Mutating a 76-residue minibinder against a bacterial stress-response A/B barrel domain-containing protein

Target sequence: MFRHVVMFTWTEDATEDQKAEVATRLRELPAVIGQLRDYVVGADAGINEGNFDFAVVADFDSPEDYLVYRDHPTHRAVIAEFIAPIVASRAAVQYAF

Starting binder: GLFFPRSQYRRIAEGLRRYADRLERSGRARDPRIARIARELRRNYERFLRAFRAGDDRAIEEAAEDLMRLAFQLIQ

This is the structural model for those sequences.
Amino acid sequence: MFRHVVMFTWTEDATEDQKAEVATRLRELPAVIGQLRDYVVGADAGINEGNFDFAVVADFDSPEDYLVYRDHPTHRAVIAEFIAPIVASRAAVQYAF
Amino acid sequence: GLFFPRSQYRRIAEGLRRYADRLERSGRARDPRIARIARELRRNYERFLRAFRAGDDRAIEEAAEDLMRLAFQLIQ
């Protein structure tokens, strides 16, 4: 199995509707990207200071299947339309398990 | 024909323009690599606008693809 983890912070002017729409649009991807074995996204719970604002955990059978997701036109469009306008910072890690 | 509707390409390009604007205004623009990517994004956004106004579907798609390729070096 191969896991891709990415976290974002949002800009201060990002609205609650904009943040919610990111989650909505990302959750639509498993229906059109068959390589996604497990796909969980969500906003930080707000319990601890200093956390990132949002996380994506995506699981694949292989790194090659991750590349199909990475380069998938529907995934790229979600990034460009909904994430790019409000993203401030990004951190990511990927690993086999 | 276009892979997405023209209105979706416009939203794609606008999203990436807004990202480029923030990169240019941020302290991250002190990094020459980030500053160059932000300038290239803006240049390709102007190319996108010209293609969009001309109704040139191939040029619209090419400019949007170049915008995404540039931005995704930083966002992925």

The site is a helical stretch of the target, including Pro73, Arg76, Ala77, Ile79, Ala80 and Glu81, followed by its Ala84 to Val87 loop and a strand carrying its Arg90. The binder covers this mainly with helices 1 and 3. Below, target residues are always marked as such, and the rest are the binder's. All structures and outcomes here are computed predictions, untested by experiment.

The first mutant combines Gly15Val, Arg22Leu and Met68Gln. In helix 1, Gly15 grazes the target, while Arg22 hydrogen-bonds to the backbone of target Ala84, Pro85 and Val87. Met68, in helix 3, rests on target Arg76. In this model, the trio appears to leave the binder far worse at binding. No reliable bound arrangement emerges, so the blame cannot be assigned, and the start remains the running best.

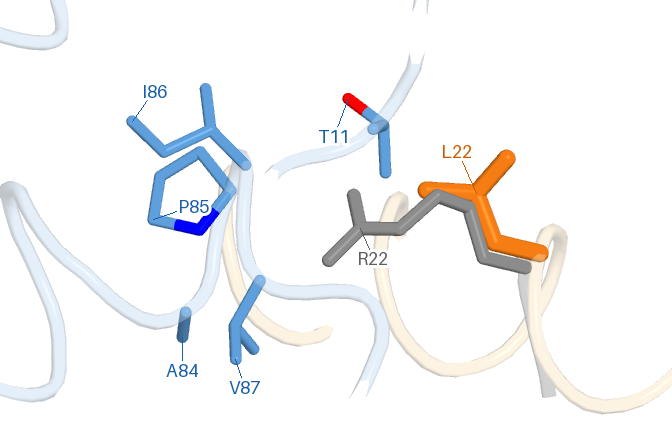
Arg22Leu overlaid on the earlier pose, with the old side chain gray, the new one orange, and target Thr11 and Ala84 to Val87 blue. Each close-up shows one of several predicted models, with close polar atoms joined by dashes; some don't hold up in repeat predictions, and the text doesn't count them.

Phe72Ala removes a helix 3 ring lying against target Arg76 and Ile79. The modelled interface is plausibly more stable, and this becomes the running best. Ala72 hardly reaches either residue and some N-terminal packing goes, but Met68 gains target Ala77 and Ala80. Perhaps the ring was keeping helix 3 from settling.

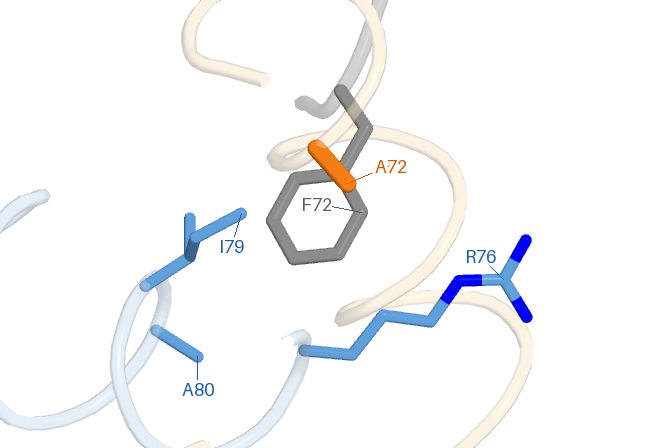
Phe72Ala beside target Arg76, Ile79 and Ala80.

Leu74Val shortens a helix 3 residue that brushes target Arg90. The variant is predicted to be less able to bind, and is dropped. Val74 makes a backbone hydrogen bond to target Arg90, but Arg28 loses its bond to the backbone of target Ala88. That loss, or valine's poorer fit to helices, may be responsible.

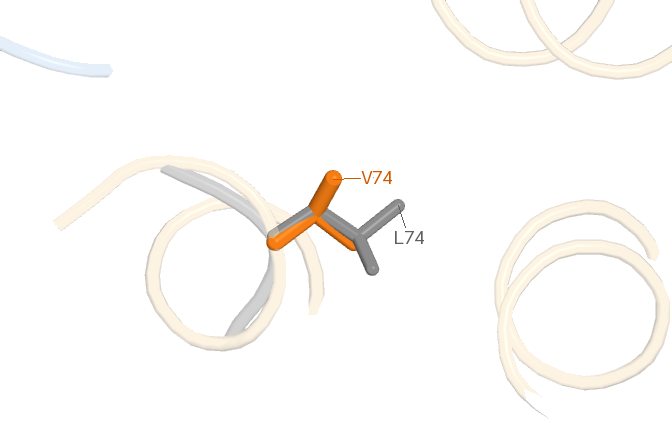
Close-up of Leu74Val.

Arg69Gly, built from the running best, removes a helix 3 side chain lying against the likewise positive target Arg76. It is predicted to bind neither more strongly nor more weakly, and is not kept. Gly69 only skims that arginine, and Met68 leaves target Ala80. Relief of repulsion may offset the lost packing.

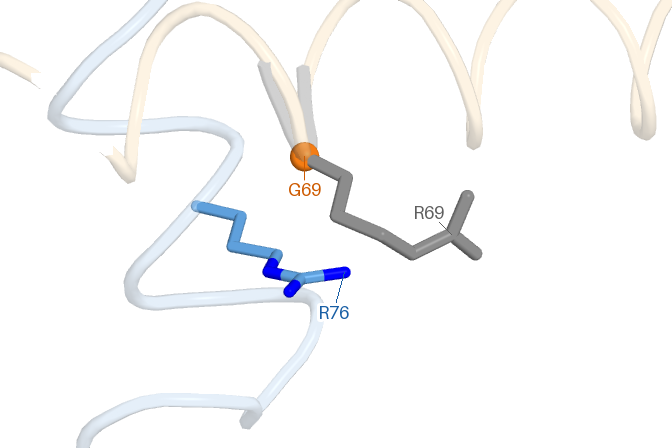
Arg69Gly beside target Arg76.

Next come Leu16Tyr, Arg69Trp and Gln76Arg together. Leu16 in helix 1 touches target Ala80, Arg69 touches target Arg76, and the terminal Gln76 meets target Arg70 and Arg90. In this model, binding appears far worse, with no dependable placement on the target, and the set is discarded. Crowding by the rings or repulsion from target Arg70 could contribute.

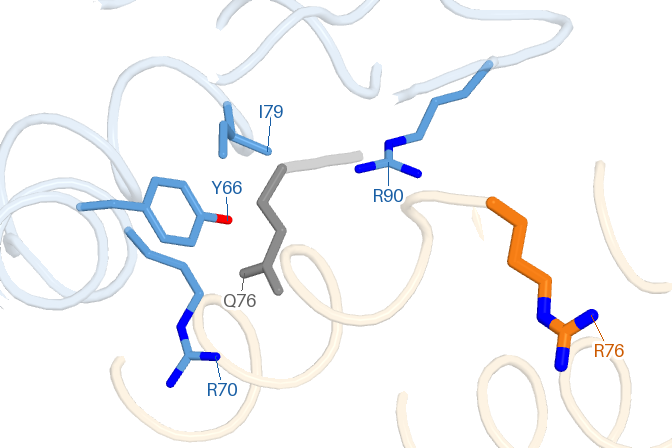
Gln76Arg overlaid on the earlier pose, with target Tyr66, Arg70, Ile79 and Arg90.

Gln8Asn shortens a helix 1 side chain that hydrogen-bonds to target Glu81. The computed interface is plausibly less stable, so Gln8 stays. Asn8 has no lasting contact, although Gln76 gains a hydrogen bond to target Tyr66. The same amide, one carbon shorter, probably cannot reach the glutamate.

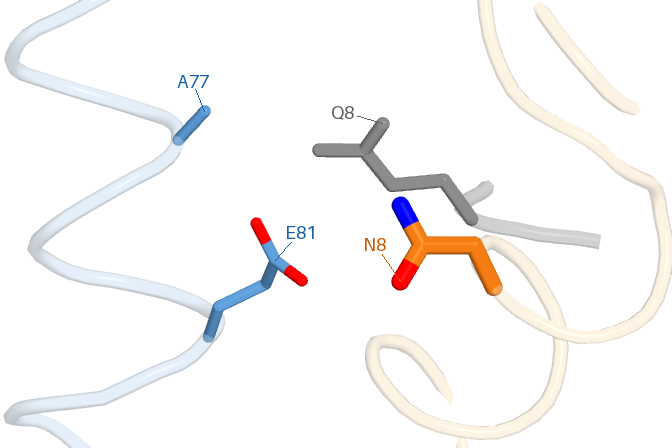
Gln8Asn beside target Ala77 and Glu81.

Arg22Tyr replaces the arginine that touches target Thr11 and bonds to the target loop's backbone. The variant is expected to be about as able to bind, and is not adopted. Tyr22 gives up those bonds but lies against target Thr11 and Ala88, while Phe4, Arg11 and Ile12 regain packing and helix 3 loses some. The trades seem to cancel.

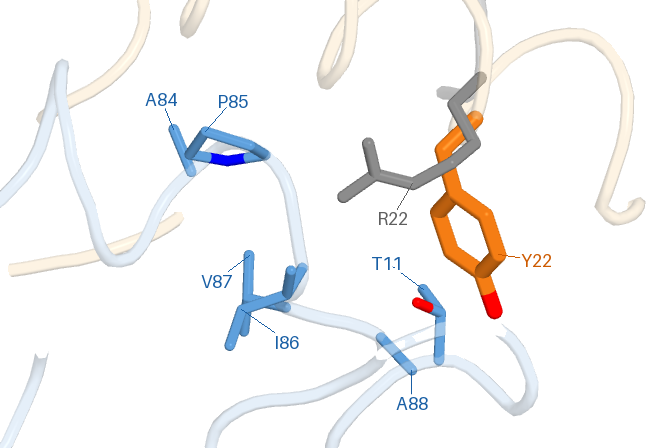
Arg22Tyr with target Thr11 and Ala84 to Ala88.

Leu16Val, Arg28Lys and Glu62Arg are built together on the running best. Leu16 touches target Ala80, the loop residue Arg28 bonds to the backbone of target Ala88, and Glu62 in helix 3 has no regular target partner. This is the stronger predicted binder, and all three are carried forward. Val16 and Lys28 keep the old contacts, and Arg62 makes none. Arg11 gains packing against target Glu81, and Arg69's charge is no longer close to target Arg76. A small shift in fit may be the benefit, but no single mutation can be credited.

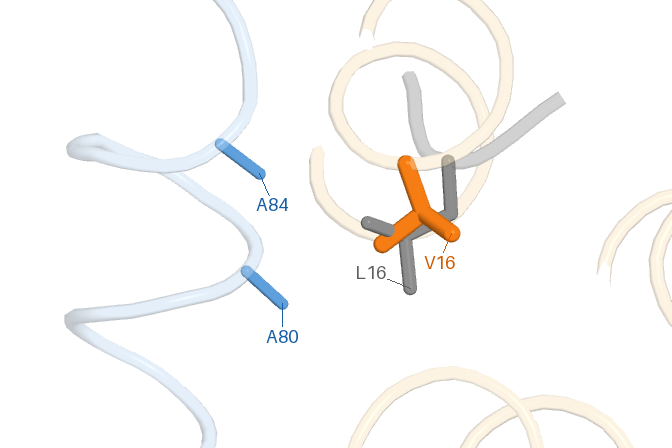
Leu16Val beside target Ala80 and Ala84.

Another mutant joins Arg11Gln, Arg22Lys and Leu74Phe. Arg11 in helix 1 forms a salt bridge with target Glu81, Arg22 holds the target loop, and Leu74 grazes target Arg90. In this model, they appear to leave binding far worse, and none is kept. Gln11 retains packing without the salt bridge, Lys22 keeps the backbone bonds but loses target Ile86, and Phe74 stays peripheral. The missing charge pair is a reasonable suspect, though it is not isolated.

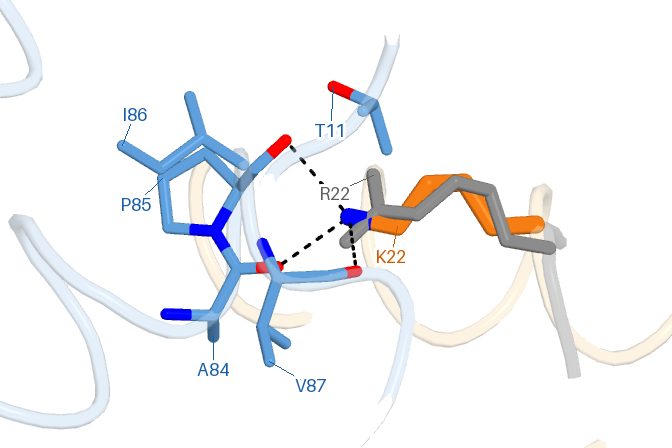
Arg22Lys with target Thr11 and Ala84 to Val87.

Gln8Ile swaps the amide bonded to target Glu81 for a hydrocarbon. The predicted interface is plausibly less stable, and the mutation is dropped. Ile8 scarcely meets the glutamate, and Ile12 loses target Ala80. Taken with Gln8Asn, this suggests the position needs both reach and a hydrogen-bond donor.

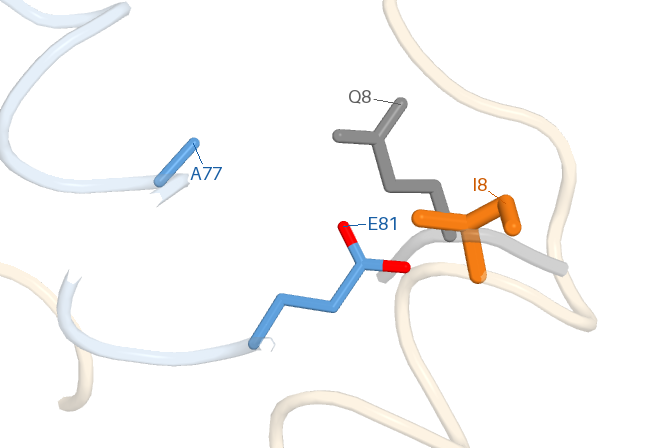
Gln8Ile beside target Ala77 and Glu81.

Arg11Lys, Tyr19Trp and Arg69Leu change, respectively, the salt bridge partner of target Glu81, a helix 1 ring over target Ala84 and Val87, and a neighbour of target Arg76. The variant is predicted to be far less able to bind, and is set aside. Lys11 forms no salt bridge despite its charge, Trp19 loses target Val87, and Leu69 makes only glancing contact. Ile12 also comes off target Ala80 and Glu81, so helix 1 probably sits less well.

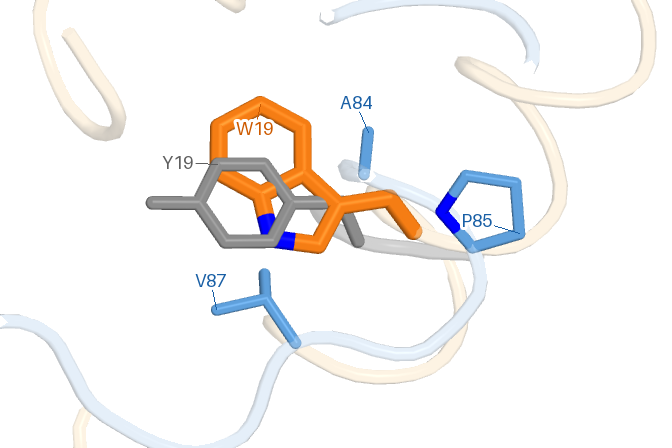
Tyr19Trp beside target Ala84, Pro85 and Val87.

Phe3Leu alters the running best's N-terminal loop, where Phe3 brushes target Pro73. Predicted binding is neither stronger nor weaker, so Phe3 stays. Leu3 sits more fully against the proline, suggesting that either hydrophobic side chain serves at this edge.

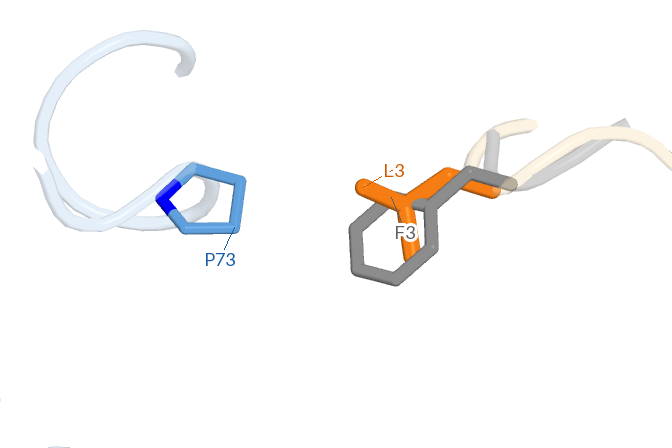
Phe3Leu beside target Pro73.

Arg11Pro, Arg22Glu and Gln76Glu replace residues touching target Glu81, the target loop and target Arg70, respectively. In this model, the binder appears far worse at binding, and the set is rejected. Pro11 and Glu22 both lose hold of the target, and Gln8 loses its hydrogen bond. Glu76 gains a salt bridge with target Arg70 but lies near the negative target Asp71. Proline disrupts helices and glutamate cannot donate hydrogen bonds to backbone carbonyls, so either could be costly.

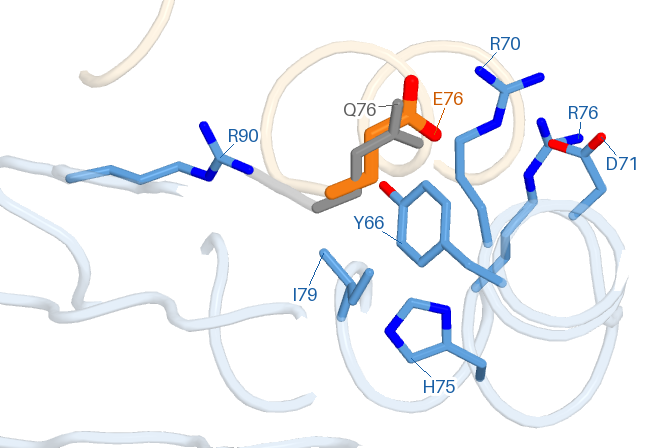
Gln76Glu with nearby target residues, including Tyr66, Arg70, Asp71 and Arg90.

Glu65Met changes a helix 3 residue that pairs with target Arg76 in the starting design but has no persistent contact in the running best. The modelled interface is plausibly more stable, and Met65 is carried forward. It has no persistent contact either, yet Phe4 and Met68 both gain target Pro73. The benefit is probably indirect.

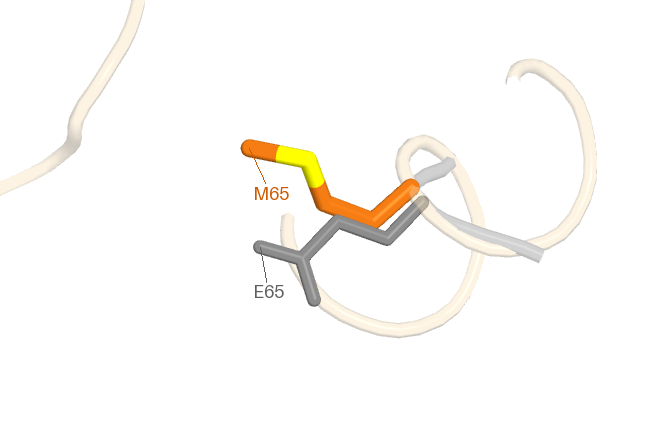
Close-up of Glu65Met.

Asp66Asn neutralizes a helix 3 residue with no stable target contact. The variant is expected to be just as able to bind, and is not kept. Asn66 remains off the interface, and a new salt bridge between Arg18 and target Asp13 brings no evident gain.

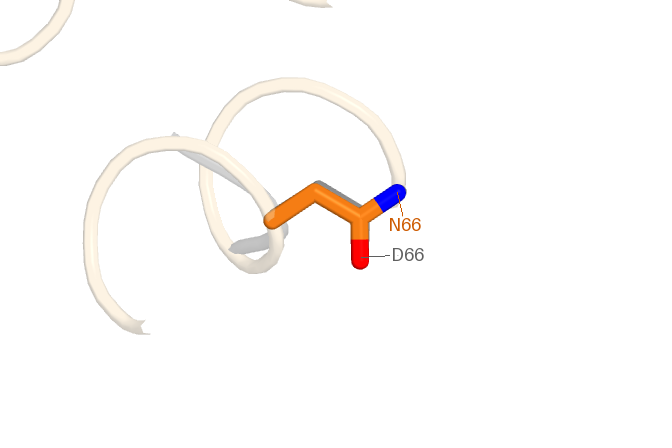
Close-up of Asp66Asn.

Ile75Tyr is built from the running best, where Ile75 in helix 3 nestles among target Phe8, Ile79, Ile83, Ala84 and Val87 and makes a backbone hydrogen bond to target Arg90. It is by far the weaker predicted binder, so Ile75 stays. Tyr75 touches target Arg90 but loses that bond, along with target Ala84 and Val87, while Ile12 and Met68 also lose packing. The larger, polar-tipped ring likely fits this hydrophobic patch badly and displaces the binder.

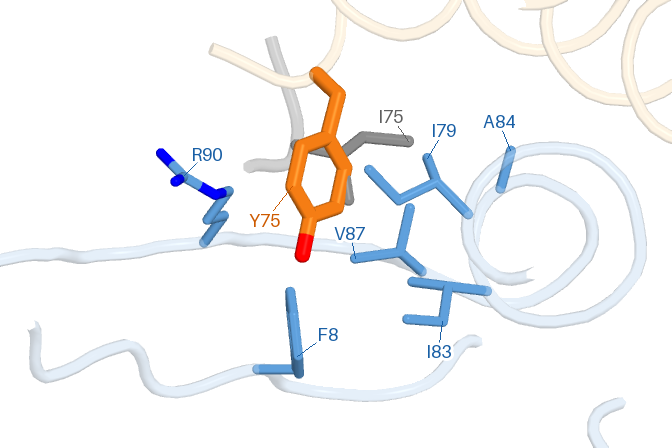
Ile75Tyr among target Phe8, Ile79, Ile83, Ala84, Val87 and Arg90.

Gly15Ser adds a small side chain where helix 1 skims target Ala80, Ala84 and Pro85. In this model, binding appears no better or worse, and Gly15 stays. Ser15 rests on target Pro85 while Ile12 loses target Ala80, so there seems to be room for serine but little to gain.

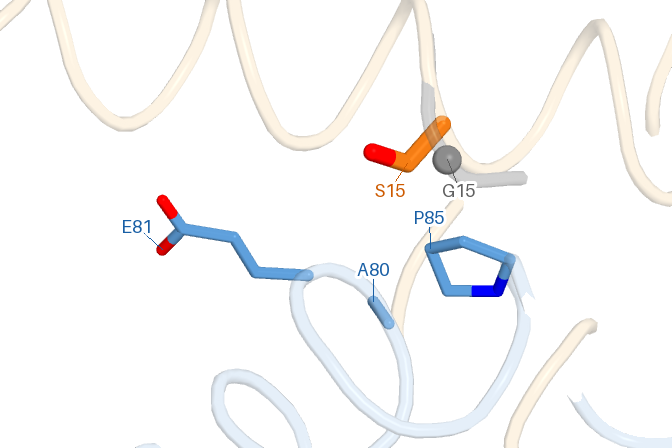
Gly15Ser beside target Ala80, Glu81 and Pro85.

Leu2Met changes an N-terminal loop residue that does not regularly meet the target. The computed interface is plausibly as stable as before, and the mutation is not adopted. Met2 also finds no partner, which likely explains the indifference.

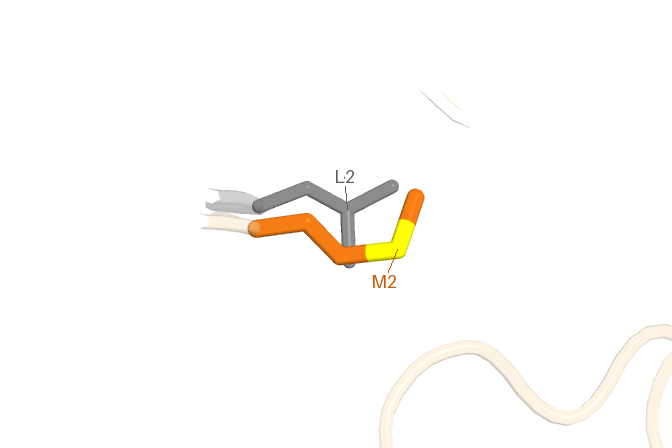
Close-up of Leu2Met.

Arg42Lys exchanges positive residues in helix 2, off the interface. The variant is predicted to be just as able to bind, and Arg42 stays. Lys42 does not engage the target either, so presumably little changes.

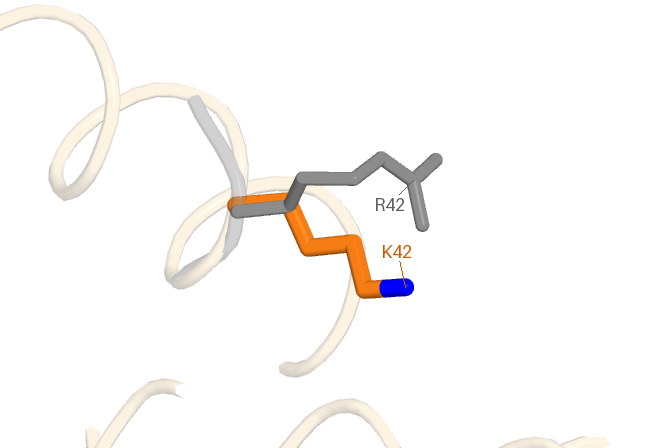
Close-up of Arg42Lys.

The overall best carries Leu16Val, Arg28Lys, Glu62Arg, Glu65Met and Phe72Ala. It is predicted to bind far better than the start, with a confidently modelled interface.

Final binder: GLFFPRSQYRRIAEGVRRYADRLERSGKARDPRIARIARELRRNYERFLRAFRAGDDRAIERAAMDLMRLAAQLIQ

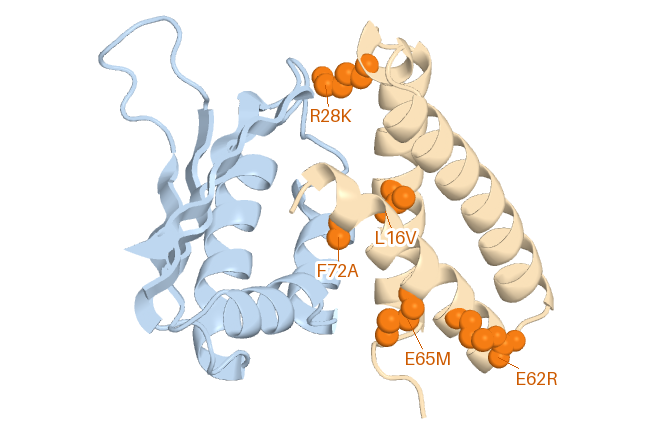
The whole final complex, with the target pale blue, the binder pale orange and side chains that differ from the start as orange spheres.

Against this target, the predictions favor compact hydrophobic side chains at the centre: Ile75 in the patch around target Phe8, Ile79 and Ile83, Ile12 and Val16 over target Ala80, and alanine rather than phenylalanine at 72. Phe4 and Met68 cover target Pro73 and Ala77, apparently helped by methionine at 65, while Tyr19 covers target Ala84 and Val87.

Around that centre, they favor long polar side chains, with Gln8 and Arg11 engaging target Glu81, and Arg22 and Lys28 bonding to target backbone, though tyrosine does about as well at 22. Backbone hydrogen bonds tie positions 75 and 76 to target Arg90. The clearest things to avoid are tyrosine at 75, a shorter or nonpolar residue at 8, and valine at 74. Replacing Arg11 also looks risky, although that evidence comes only from combined mutations.